Our starting design is a 75-residue minibinder, and its target is an antitoxin Xre/MbcA/ParS-like toxin-binding domain-containing protein from Gammaproteobacteria.

Here is the target: MSETMIVPEGKGFEIDYDNYERNPNRKFPTSEDWWNVFASSGKDEWENCTFKEELLDEVNNDLNLAMVINHFVGSKYQEWMKRKDISDLGGLSPAECIDTNFGMKRLRMLFLQGK

And here is the starting binder: SKEQEKQDRAFIKLLKADLESYAANPGMSAIYWKFYRTIHQGDLEVAKNPEIRALLKELIKTAEENIVKAEAAAQ

The binder's second helix makes most of the contact. Its Ile31, Tyr32, Phe35, Thr38 and Ile39 lie across a largely hydrophobic surface that includes target Phe28, Trp34, Val37, Phe38 and Phe72. Further along, binder Asp43 and Glu45 pair with target Arg26 and Lys27. From the first helix, Phe11 and Leu14 rest against target Arg26 and Tyr20.

Every structure and binding change here is a computer's prediction rather than a laboratory observation. Each round mutates the best sequence so far, our working design, and is compared with it.

## Round 1: E45K

We begin with E45K in the second helix, where binder Glu45 forms a salt bridge with target Lys27.

The mutation is predicted to weaken binding severely, and the binder can no longer be placed reliably. The likely reason is electrostatic: an attractive pair becomes two neighboring positive charges. We keep the glutamate.

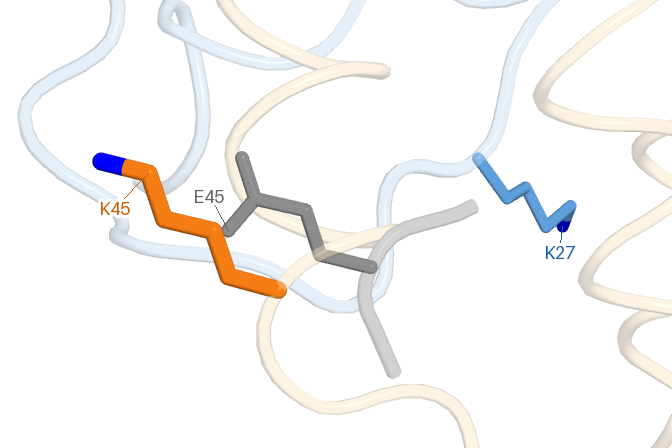
E45K beside target Lys27, with the old side chain in gray, the new one in orange and the target's residue in blue. In every panel, a dashed line is a polar contact in that particular model; the text counts only contacts that most of the models share.

## Round 2: Y32L

Binder Tyr32 lies against target Phe38, Phe72, Leu112 and Gly114, and hydrogen-bonds to the backbone of Phe111 and Gly114. Y32L puts leucine there.

This variant ranks lower, and its modelled position is too uncertain to read contacts from. Leucine is hydrophobic, but probably cannot replace the ring's reach or the hydroxyl's hydrogen bonding. Tyrosine stays.

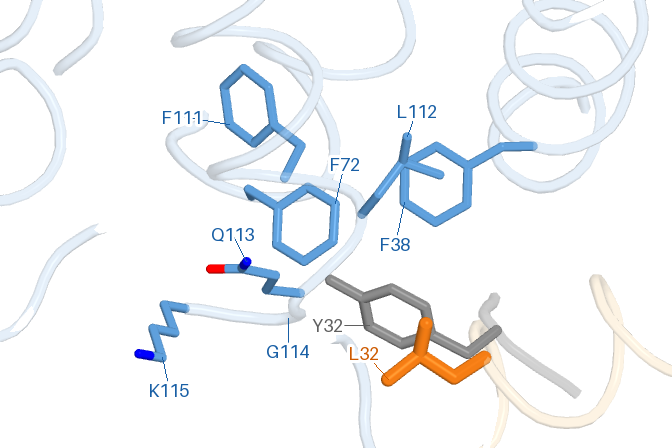
Y32L among target Phe38, Phe72, Phe111, Leu112 and Gly114.

## Round 3: E20I

E20I exchanges a charge for a branched hydrocarbon in the first helix, where binder Glu20 has no lasting contact with the target.

Predicted affinity is about the same. The binder shifts, but isoleucine finds no steady partner either, so we leave the mutation behind.

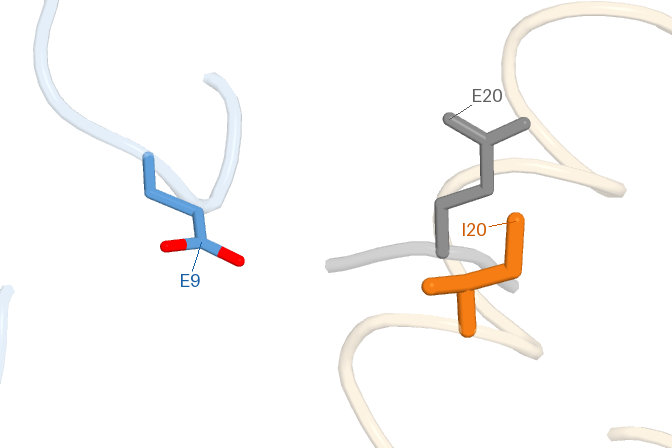
E20I, shown with target Glu9.

## Round 4: L14S

Also in the first helix, binder Leu14 leans on target Tyr20. L14S makes it small and polar.

The variant outperforms the working design in silico. Serine has no steady target contact, but elsewhere binder Asp43 gains a hydrogen bond to the backbone of target Lys27. Perhaps removing bulk lets the second helix settle more favorably, though that link is indirect. We carry L14S forward.

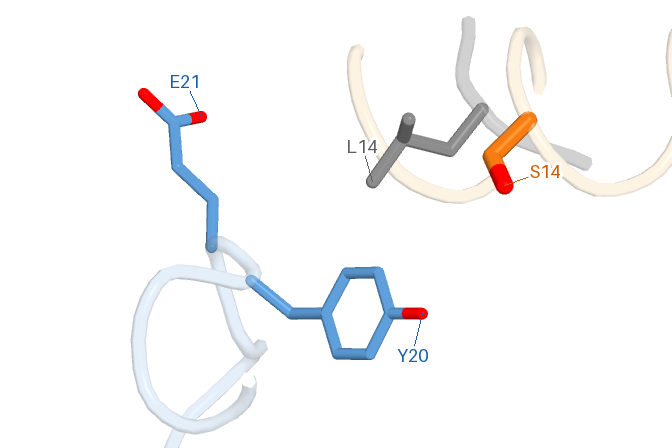
L14S near target Tyr20 and Glu21.

## Round 5: S29E

Now consider the loop before the second helix, where binder Ser29 only grazes target His71. S29E supplies a longer, acidic side chain.

This is predicted to strengthen binding. The binder repositions, and Glu29 both rests against His71 and hydrogen-bonds to it. The extra length plausibly brings a good acceptor within reach of the histidine ring. S29E joins the working design.

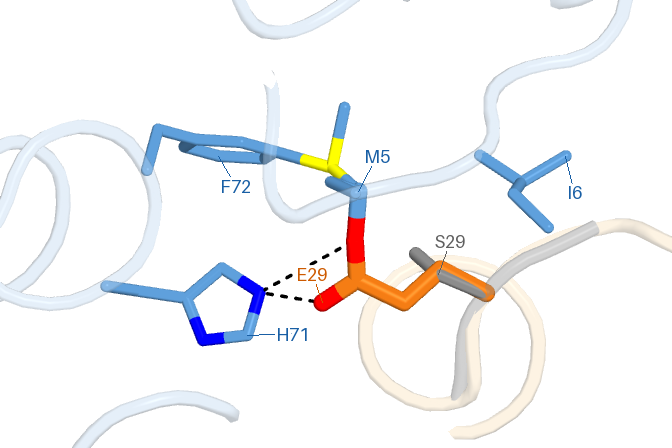
S29E with target Met5, Ile6, His71 and Phe72, the old binder overlaid on the new pose.

## Round 6: I31Y

I31Y places an aromatic ring early in the second helix, where binder Ile31 touches target Phe38, Ser41, His71 and Phe72.

Predicted affinity is higher. Tyr31 keeps those neighbors, adds target Gly42, and hydrogen-bonds to the backbone of Phe38 and Gly42. Tyrosine seems to suit both features of this site, offering a ring to the aromatic residues and a hydroxyl to the accessible backbone. We adopt it.

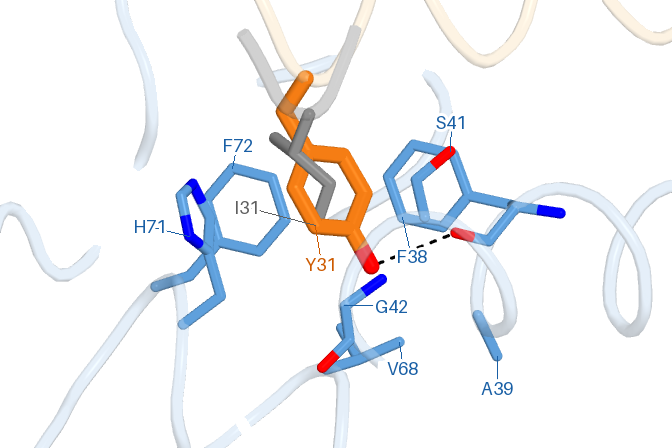
I31Y among target Phe38, Ser41, Gly42, His71 and Phe72.

## Round 7: D18P

Binder Asp18 sits in the first helix without a regular partner on the target. D18P turns it into proline.

The result ranks far lower. Proline makes no steady contact either, and the binder moves. Because proline lacks the backbone amide hydrogen that a helix relies on, it probably distorts the scaffold. We retain aspartate.

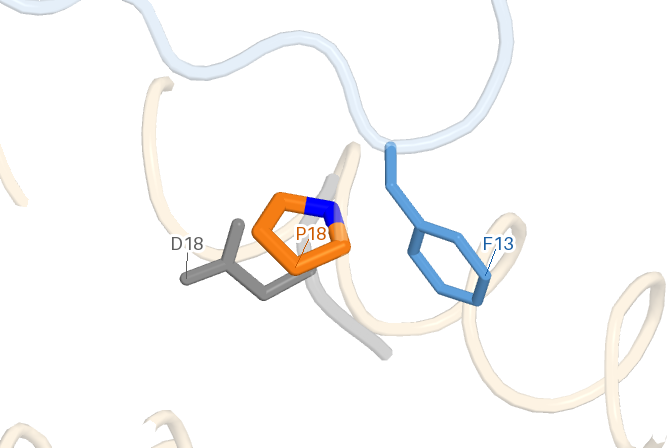
D18P, shown with target Phe13.

## Round 8: A47S

A47S adds a hydroxyl to binder Ala47, a loop residue just past the second helix that does not engage the target.

Predicted binding hardly changes. Serine also stays clear of the target, presumably leaving its hydroxyl to the solvent. The working design keeps alanine.

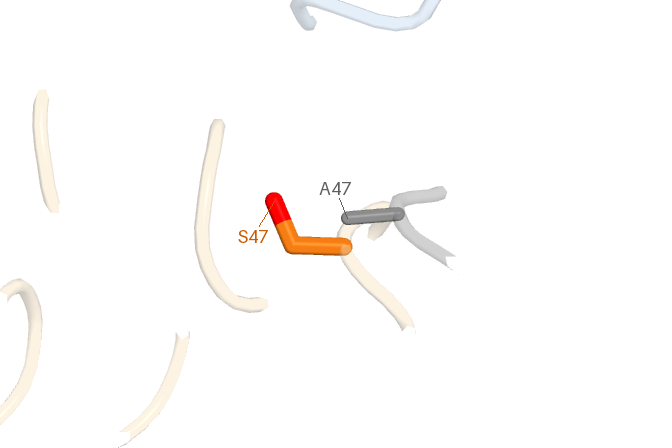
A47S, with no target residue near enough to draw.

## Round 9: Q7V

In the first helix, binder Gln7 brushes target Arg22, Asn23, Pro24 and Asn25. Q7V makes it shorter and nonpolar.

The two designs rank about level. Val7 settles against Arg22 and Asn23, while binder Gln4 loses a hydrogen bond to target Asn25. Gain and loss may cancel, and we do not take Q7V forward.

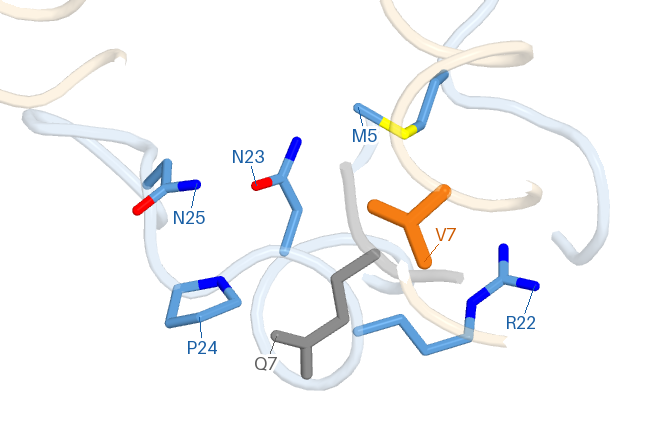
Q7V alongside target Arg22, Asn23, Pro24 and Asn25.

## Round 10: Y31R

Binder Tyr31 contacts target Phe38, Ser41, Gly42, His71 and Phe72, bonding to the backbone at Phe38 and Gly42. Y31R substitutes a long, positively charged hydrogen-bond donor.

The mutation is predicted to impair binding greatly. Arg31 still touches Phe38, His71 and Phe72, keeps the Phe38 backbone bond and adds a bond to Ser41, but loses Gly42. Binder Tyr32 also picks up contact with target Leu112. These changes alone hardly explain so large a drop. Possibly it is costly to bury a charge where uncharged isoleucine and tyrosine both fit. Tyr31 remains.

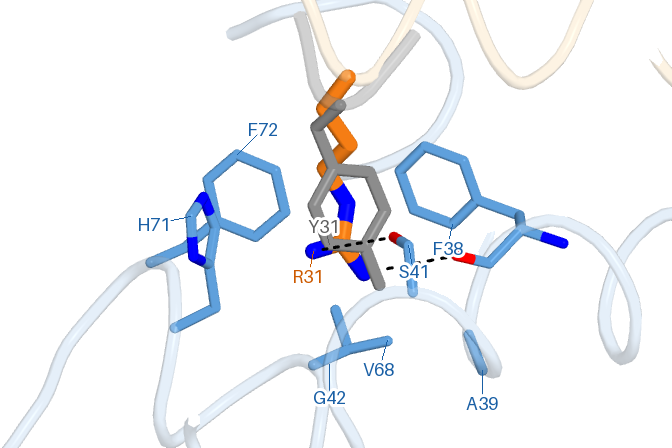
Y31R surrounded by target Phe38, Ser41, Gly42, His71 and Phe72.

## Round 11: Q4L

Near the binder's amino terminus, Gln4 hydrogen-bonds to target Asn25. Q4L replaces its amide with a hydrocarbon.

Predicted affinity is essentially unchanged. Leu4 gives up the bond and lies against target Pro24 instead, apparently an even trade. We stay with glutamine.

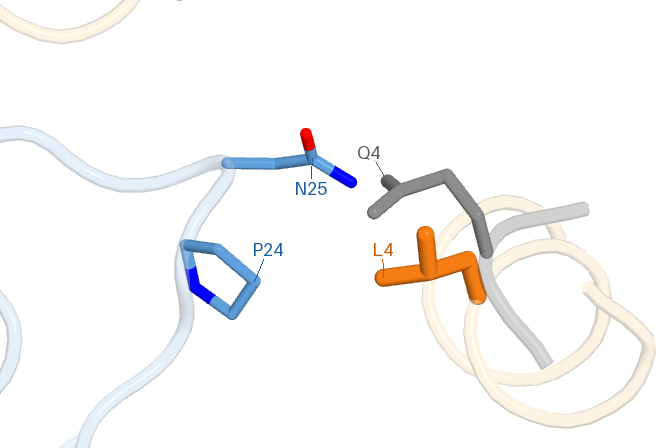
Q4L next to target Pro24 and Asn25.

## Round 12: S21N

S21N lengthens binder Ser21, a polar residue in the first helix with no persistent target contact.

In silico, the variant performs much like the working design. The binder shifts, and Asn21 touches and hydrogen-bonds to target Thr4. Such a bond may do little more than replace one with water. Serine is kept.

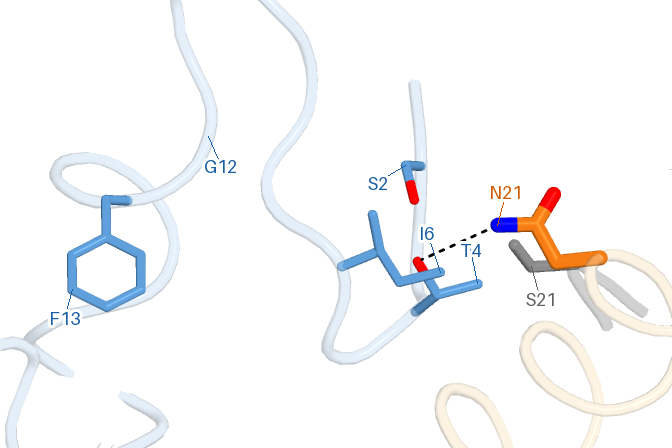
S21N with target Ser2, Thr4, Ile6, Gly12 and Phe13.

## Round 13: M28I

Binder Met28, in the loop before the second helix, has no steady hold on the target. M28I swaps its flexible side chain for a branched one.

The ranking barely moves. Isoleucine likewise makes no lasting contact, so one nonpolar residue seems to serve as well as the other. We continue with methionine.

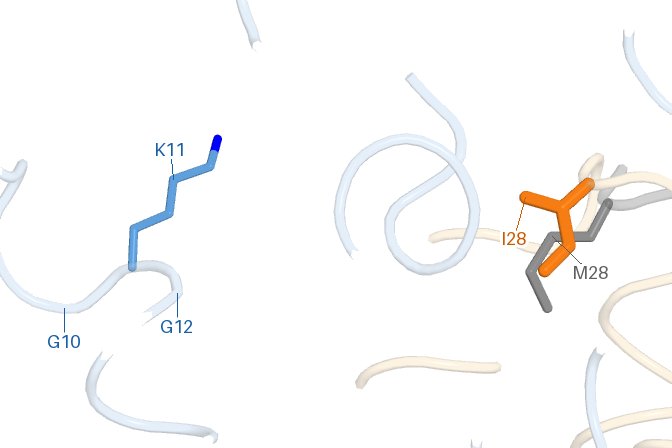
M28I near target Gly10, Lys11 and Gly12.

## Round 14: V46D

At the end of the second helix, binder Val46 nestles against target Arg26 and Lys27. V46D sets a negative charge beside these positive residues.

It underperforms in silico. Asp46 only skims Lys27, and its contact with Arg26 is gone. Arginine and lysine have long hydrocarbon stems, and valine probably fits against these in a way that a short carboxylate cannot. Valine keeps its place.

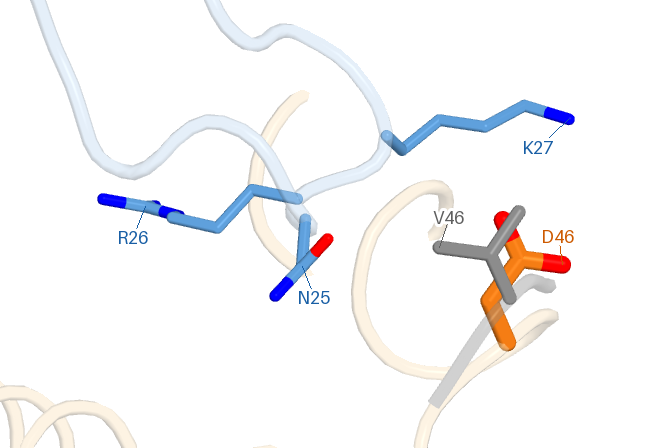
V46D beside target Asn25, Arg26 and Lys27.

## Round 15: M28E

M28E brings an acidic side chain to binder Met28, the loop residue without a steady target partner.

Predicted affinity is far lower, and no dependable arrangement of the complex emerges, so contacts cannot tell us why. Since isoleucine is tolerated, charge is a reasonable suspect, perhaps through repulsion from binder Glu29 or target Glu9. We set M28E aside.

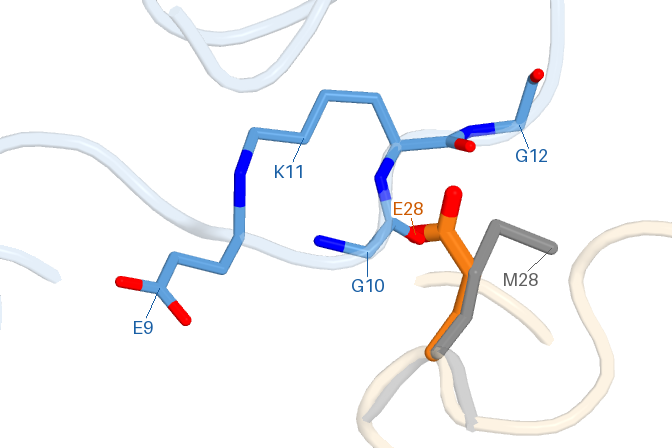
M28E overlaid on the earlier design's pose, with target Glu9, Gly10, Lys11 and Gly12.

## Round 16: A10T

Binder Ala10, in the first helix, makes no consistent contact with the target. A10T adds some bulk and a hydroxyl.

Binding is predicted to stay about the same. Thr10 just reaches target Asn19, probably too lightly to matter, and we keep alanine.

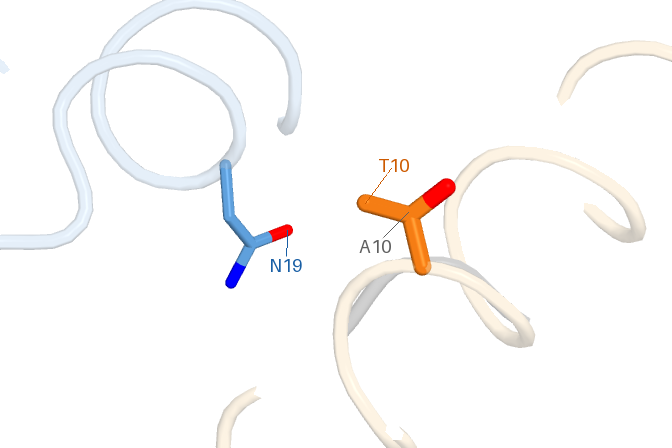
A10T, shown with target Asn19.

## What this target wants

The best design overall carries L14S, S29E and I31Y. It ranks far higher than the start, and its interface is modelled with confidence.

Its sequence is: SKEQEKQDRAFIKSLKADLESYAANPGMEAYYWKFYRTIHQGDLEVAKNPEIRALLKELIKTAEENIVKAEAAAQ

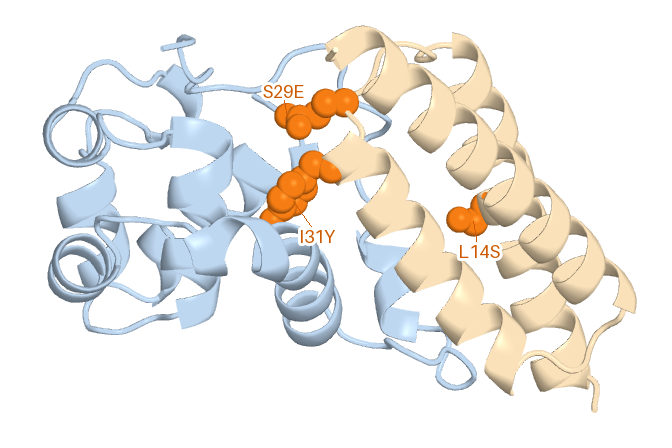
The whole final complex, with the target pale blue, the binder pale orange and side chains that differ from the start as orange spheres.

The predictions favor a helix with an aromatic, hydrophobic face. Tyrosine is preferred over the alternatives tried at binder positions 31 and 32, where it can lie against target Phe38 and Phe72 while bonding to the target's backbone. Binder Phe35, Thr38 and Ile39 extend that face around target Trp34 and Val37, although no round tests them.

Around this core, the favored side chains match their neighbors: glutamate at binder position 29 for target His71, acids at 43 and 45 for target Arg26 and Lys27, and nonpolar valine at 46 against that same pair. In the first helix, small serine at 14 is preferred to leucine, while new contacts at 4, 7, 10 and 21 bring no clear predicted gain.

The predictions argue against positive charge at binder positions 31 and 45, negative charge at 28 and 46, leucine at 32, and proline within the helix at 18. As positions 18 and 28 suggest, even a residue with no steady target contact needs chemistry that suits its surroundings.